Client: The site on this UspA domain-containing protein from Pseudomonadota mixes charged side chains, hydrophobic ones and bare glycines. How can a 66-residue minibinder cover the greasy parts without stranding polar groups?

The target: MRTYLVIVDETEEAALALRFAARRAAATGGGVQLLALVPKQAFNAFGGVQATIEQEARDRAEVLANGAAGSVLSDAGRMPKIGVRVGDAKTEVTAYLKDHPEVSALVLGAAKEGNPGPLVTHFSASPGSLPCPMIVVPGGMDPDRLDALS

The starting binder: SKINFEDLSEEELKELMKKMFQKFQKEFRKKNKDSENGDYDFKDEEKFKKKMKEYIKEYKKEKKKQ

The predicted pose of the binder on its target:
């Protein structure tokens, strides 16, 4: 059984990565796991304001993850697992993979132009640190082509 | 344990999922000492599917009235 981990955010390339993973999971009788990442806020002397900012960031991440879950349900007919993590993105993804050995592949979207993104950059620089394959989906990929390959 | 979505578009499913998780997030989030992190609890998956079927029925009922 193939389990695909997808990082949820608001980018178009993340949406393409999600679609690819959901279609591969459907084709292999596997599953999708979604991970939403919340940056840790810098310390703020106004404690009430900091708690609100952190809660709003978490709420946004949950909204994104729930929307992505709807897409997985549409594309694969199964509920994904959803995780929310607070912290540095590359650190949290690494820890998640260590804690979830059932993940068969990490699926990332790469921005169409310019810097491909911090996670792609980080893991491409040290791919031997990953406990599973990484799949990079180009952000500018034609949706019909993506569907044909997945 | 498939859920029937034949009458719902992808966009409707996305909005349904957002509303369902917002409404029921206490029941779906795995509790731990650090409440900043959360996972979907496997023990609650069947409860979630039951609630989703009920919510879809209500959603279709309201849509039919419009």
């Amino acid at each position: 059984m193939r389990t695909y981990l997808v990082i949820v955010d608001e980018t178009e390339e993340a949406a393409l990565a999600l679609r690819f993973a959901a279609r591969r999971a459907a084709a292999t009788g596997g599953g999708v796991q979604l991970l939403a990442l919340v940056p840790k806020q810098a310390f703020n002397a106004f404690g009430g304001v900091q708690a609100t900012i952190e809660q709003e960031a978490r709420d946004r991440a949950e909204v994104l993850a729930n929307g992505a879950a709807g897409s997985v349900l549409s594309d694969a007919g199964r509920m994904p697992k959803i995780g929310v993590r607070v912290g540095d993105a590359k650190t949290e993804v690494t820890a998640y993979l260590k804690d979830h050995p059932e993940v068969s592949a990490l699926v990332l979207g790469a921005a169409k132009e310019g810097n491909p993104g911090p996670l792609v950059t980080h893991f491409s620089a040290s791919p031997g640190s990953l406990p599973c394959p990484m799949i990079v989906v180009p952000g500018g990929m034609d949706p019909d082509r993506l569907d044909a390959l997945s | 344990s498939k859920i029937n979505f034949e009458d719902l578009s992808e966009e409707e499913l996305k909005e349904l999922m957002k509303k369902m998780f917002q409404k029921f997030q206490k029941e779906f989030r795995k509790k731990n000492k650090d409440s900043e992190n959360g996972d979907y609890d496997f023990k609650d998956e069947e409860k979630f599917k039951k609630k989703m079927k009920e919510y879809i029925k209500e959603y279709k009922k309201e849509k039919k009235k419009q």

Consultant: By matching side chains to their surroundings, which we can explore mutant by mutant against the parent, the best design so far. All structures and binding verdicts here are computed, with no experiment behind them.

Client: The starting binder has no reliable pose, so its strand residue D41 has no known partner. Does D41E weaken or strengthen the association?

Consultant: The prediction is that it strengthens it, so this becomes the parent. E41 rests against target K81, perhaps thanks to its extra methylene.

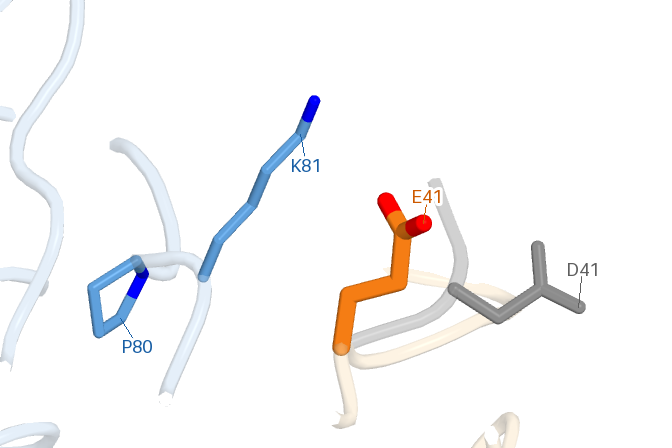
D41E beside target P80 and K81, with the old side chain gray, the new orange and target residues blue. Throughout, dashed lines are the polar contacts of just the one model drawn; the text counts only contacts that most of the models share.

Client: In the binder's opening loop, K2 has no steady partner and F5 touches target S74; M17, in its first helix, touches G70. Is K2I/F5M/M17V a poorer binder?

Consultant: No, a better one is predicted, and all three swaps stay. V17 meets target L73 and S74, and binder K18 now covers G70. I2 and M5 make no lasting contact. Valine plausibly suits the leucine, but the credit is shared.

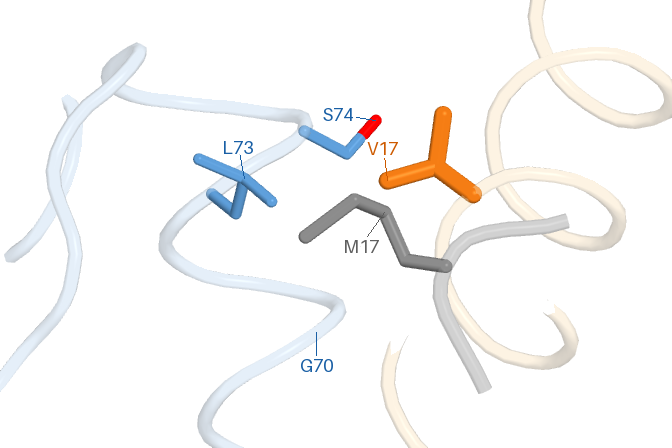
M17V with target G70, L73 and S74.

Client: Binder N4 is unengaged, and Q22 contacts target V63 and N66. E45, in the second helix, salt-bridges R78 and hydrogen-bonds to the M79 backbone. Is N4D/Q22E/E45D an improvement or a regression?

Consultant: A large predicted regression. None of the new residues holds the target. Aspartate may be too short at 45, though the other swaps could contribute.

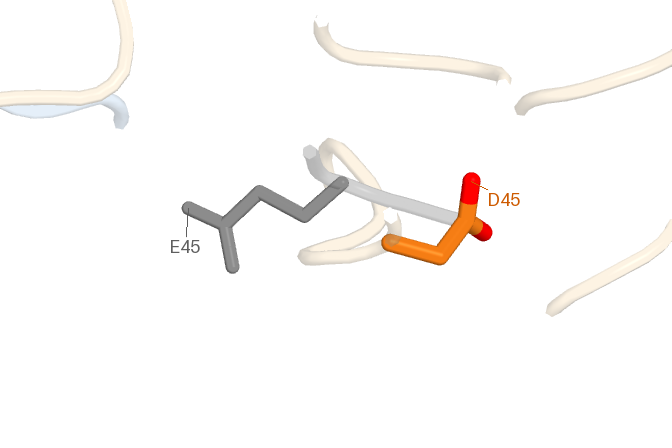
E45D, with no target residue near enough to draw.

Client: Binder loop residue N37 leans on target R85. What does N37K do to the association?

Consultant: Little either way in the model, so the parent stands. K37 hydrogen-bonds to R85 through its own backbone, which needs no particular side chain.

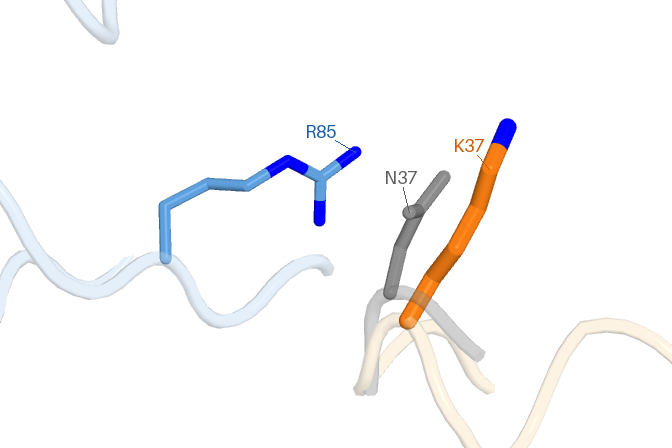
N37K with target R85.

Client: Binder I3 has no steady contact. Does I3F bind more poorly?

Consultant: No, it is computed to be equivalent and is set aside. F3 reaches target L73 and S74, and binder S1 and I2 hydrogen-bond to S74. Losing binder K14's salt bridge to target D75 may offset that.

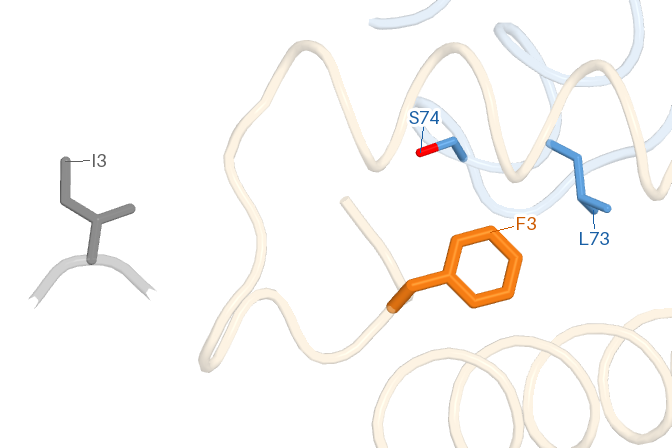
I3F with target L73 and S74.

Client: Binder F21 covers target A69, G70, L73 and M79, while R29 salt-bridges E62. With I3 still unengaged, is I3F/F21M/R29Q a step forward or back?

Consultant: Forward, by prediction, giving a new parent. M21 fits against target N66, G70 and M79, Q29 hydrogen-bonds to E62 and N66, and the S74 bonds form again. Since I3F alone is neutral, flexible methionine or glutamine's two-partner amide probably helps.

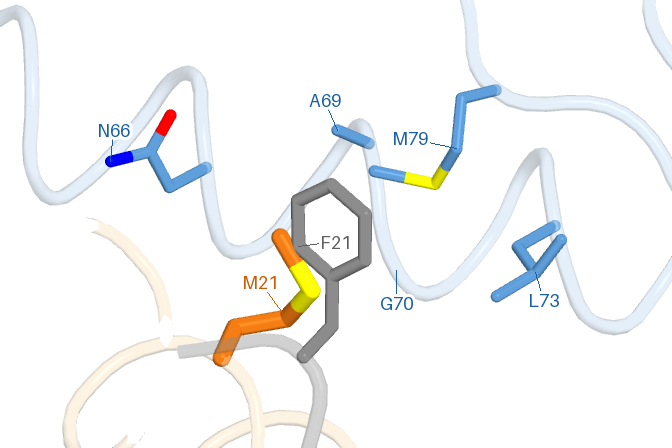
F21M with target N66, A69, G70, L73 and M79.

Client: Binder loop residue D39 salt-bridges target R85 and bonds to the V84 backbone. Q29 holds E62 and N66, and E45 holds R78 and M79. Does Q29Y/D39G/E45D tighten or loosen binding?

Consultant: It loosens modelled binding greatly. The pose shifts: Y29 lies on target I82, G39 grazes V84, and D45 detaches. Three polar anchors vanish together, so blame is hard to divide.

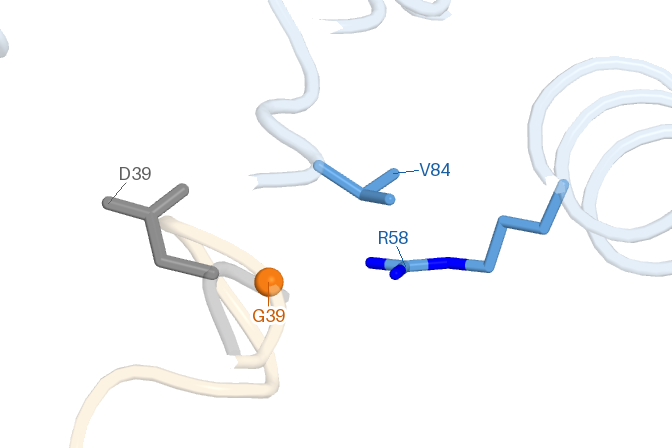
D39G with target R58 and V84.

Client: Binder I2 now contacts target L73, S74 and G77, E10 brushes R19, and strand residue F42 sits on A69, M79 and I82. Is I2F/E10A/F42I a poorer binder?

Consultant: Yes, far poorer in prediction, with no dependable pose. Isoleucine may underfill the ring's hydrophobic patch, or F2 may crowd the loop.

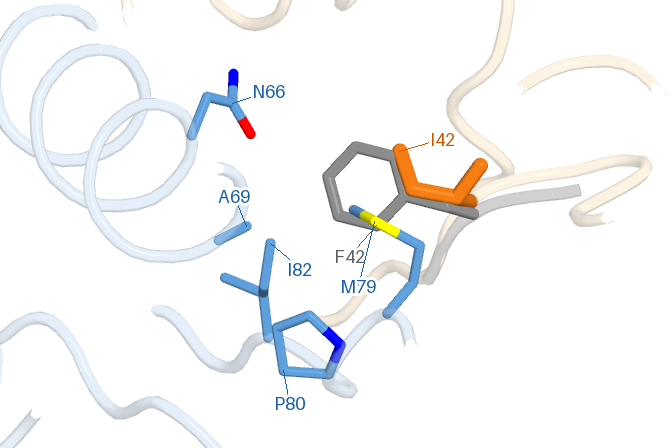
F42I with target N66, A69, M79, P80 and I82.

Client: In the binder's second helix, E45 holds target R78 and M79, F48 covers L73 and M79, and K49 touches L73 and bonds to the G77 backbone. Is E45R/F48I/K49E a gain or a setback?

Consultant: A major computed setback. R45 bonds to the target's G77 backbone, but I48 hardly reaches its partners and E49 has none. Thinner packing and a positive charge near target R78 are plausible costs.

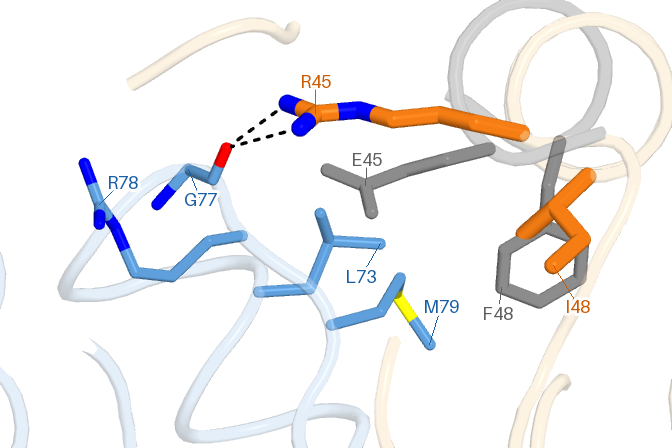
E45R and F48I with target L73, G77, R78 and M79.

Client: Binder Q29 bonds to target E62 and N66, N37 contacts R58 and R85, and E41 touches K81. Does Q29I/N37E/E41F weaken or strengthen the association?

Consultant: It weakens it sharply in the prediction, leaving no credible pose. Isoleucine cannot make glutamine's side-chain hydrogen bonds, which is one possible cause.

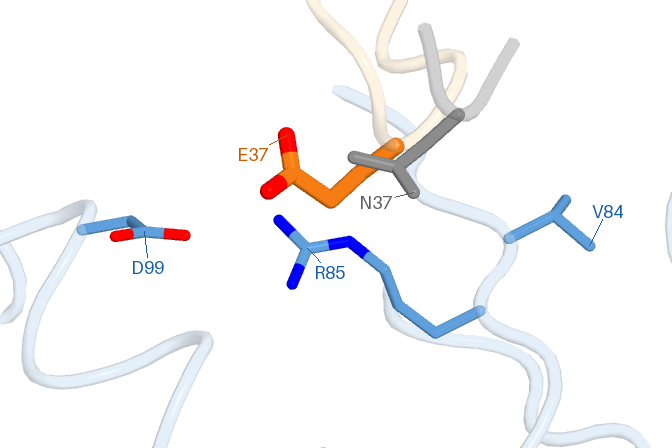
N37E with target V84, R85 and D99.

Client: Take D39G alone, where the aspartate contacts target G83, V84 and R85. Is that a poorer binder?

Consultant: Yes, it is predicted to be much poorer. G39 only skims target I82 and V84, the pose moves, and binder Q29 and N37 lose their hydrogen bonds. The carboxylate seems to hold this whole region in register, though glycine's flexibility may also matter.

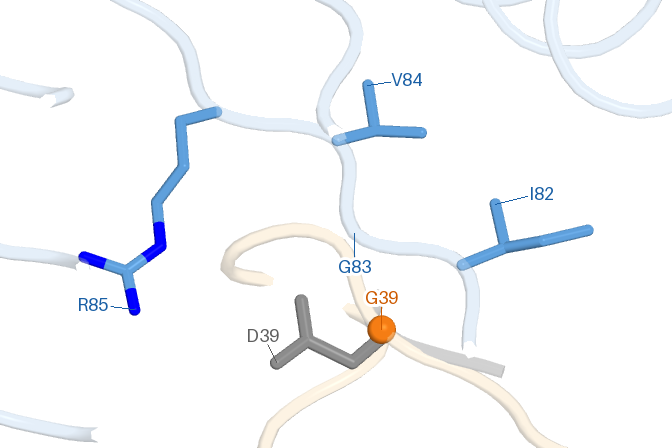
D39G with target I82, G83, V84 and R85.

Client: Binder Y40 lies against target E62, N66, I82 and V84, hydrogen-bonds to N66, and pairs backbones with I82. E10 and L13 just brush R19 and S74. Improvement or regression for E10D/L13F/Y40N?

Consultant: A steep modelled regression, without a trustworthy pose. I suspect Y40N, since asparagine can hydrogen-bond but lacks the ring's broad surface.

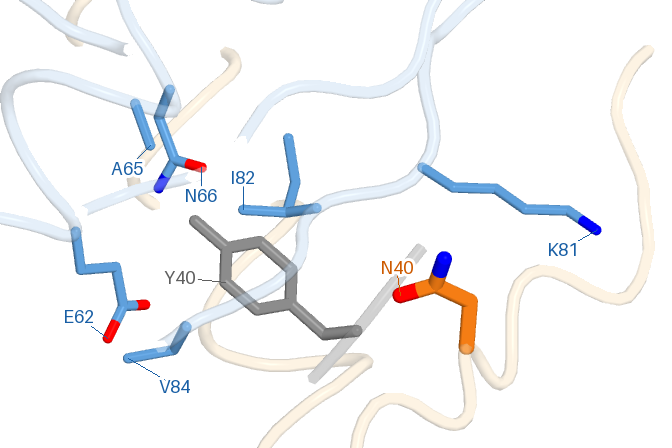
Y40N with target E62, A65, N66, K81, I82 and V84.

Client: Binder M21 nestles against target N66, G70 and M79. How does M21Y affect the association?

Consultant: It is expected to weaken it greatly. Y21 keeps N66 and M79 but leaves G70, and binder Q25 and Q29 lose their bonds to N66, Q29 also to E62. The rigid ring and its hydroxyl probably disturb that network.

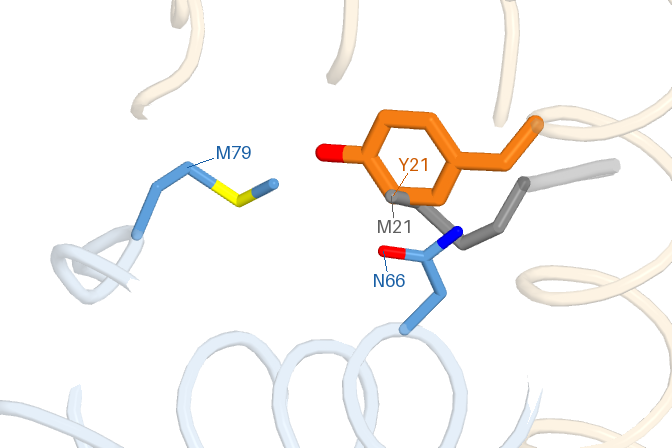
M21Y with target N66 and M79.

Client: Binder L13 grazes target S74, Y40 spans N66 and I82, and E45 grips R78 and M79. Does L13I/Y40V/E45I bind worse?

Consultant: Yes, far worse as computed, and no pose is convincing. Valine favors strands but offers neither ring nor hydroxyl, and isoleucine lacks glutamate's polar tip. Either loss might explain it.

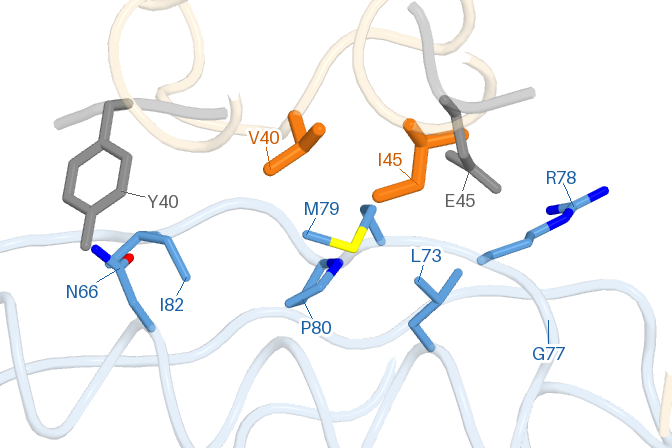
Y40V and E45I with target N66, L73, G77, R78, M79, P80 and I82.

Client: Binder F3 touches target S74, Q25 bonds to N66, and Y40 rests on E62 and its neighbors. Is F3I/Q25E/Y40E an advance or a regression?

Consultant: A severe predicted regression, again with no secure pose. Besides removing the ring, it may bring unwelcome negative charge near target E62.

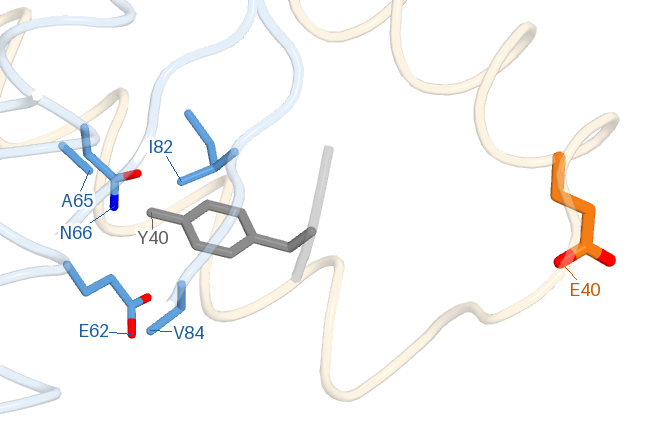
Y40E with target E62, A65, N66, I82 and V84.

Client: Binder Q29 bonds to target E62 and N66, D39 to V84 and R85, and K49 to G77. Does Q29R/D39G/K49E strengthen or weaken binding?

Consultant: It weakens predicted binding drastically. In a different pose, R29 salt-bridges target E62 and E49 salt-bridges R78, while G39 makes only glancing contact. The new ion pairs apparently cannot compensate for D39G, which is damaging by itself.

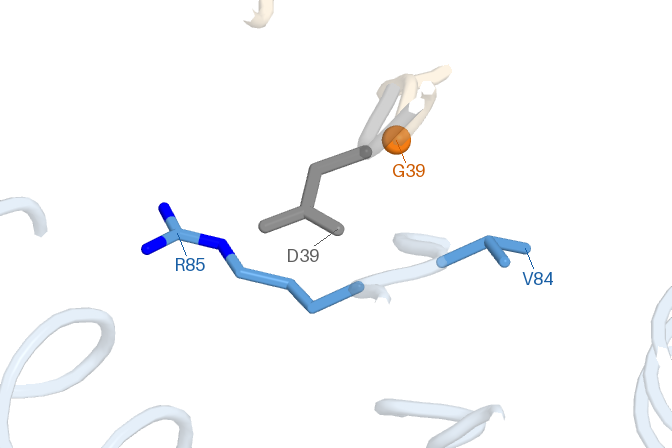
D39G with target V84 and R85.

Client: Binder V17 touches target G70, Q25 bonds to N66, and K49 contacts L73 and G77. Is V17Y/Q25N/K49V a poorer binder?

Consultant: Yes, much poorer in the model. Y17 spreads over target G70, L73 and S74, and N25 retains N66, but V49 loses G77 and the binder's first three residues release S74. The tyrosine may displace them.

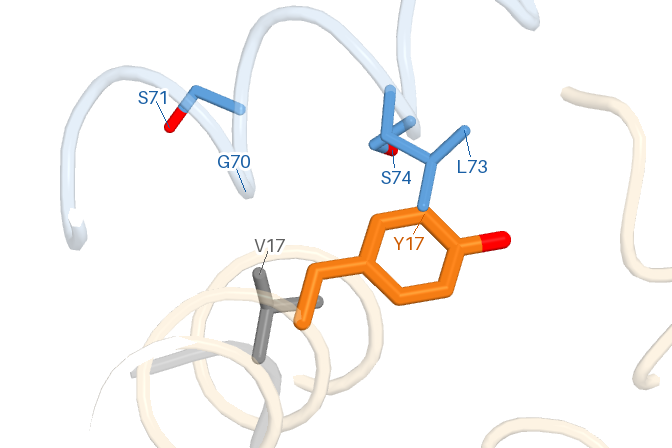
V17Y with target G70, S71, L73 and S74.

Client: Which design comes out best?

Consultant: The one carrying K2I/I3F/F5M/M17V/F21M/R29Q/D41E. It is predicted to bind far better than the start, with a confidently modelled interface.

Its sequence: SIFNMEDLSEEELKELVKKMMQKFQKEFQKKNKDSENGDYEFKDEEKFKKKMKEYIKEYKKEKKKQ

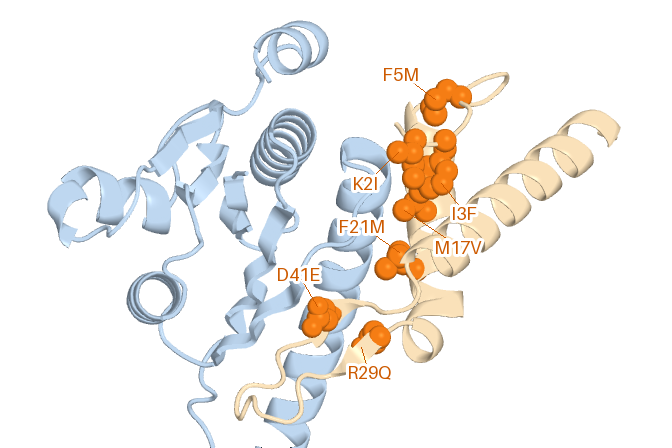
The final complex, target pale blue and binder pale orange, with side chains changed from the start as orange spheres.

Client: So what does this target want?

Consultant: The predictions favor a binder strand paired with target I82, with aspartate at 39 for V84 and R85, tyrosine at 40 for N66 and I82, and glutamate at 41 beside K81. They favor phenylalanines at binder 42 and 48 around target M79, compact valine at 17 and flexible methionine at 21 over G70, and glutamines at 25 and 29 for N66. Binder E45 and K49 reach the target's G77 to M79 loop, while the binder's first residues hold S74.

They disfavor glycine at 39 and tyrosine at 21 most clearly, since each is tested alone. Shrinking the aromatics, shortening E45 or reversing the second helix's charges also looks risky, though that evidence comes from combined swaps.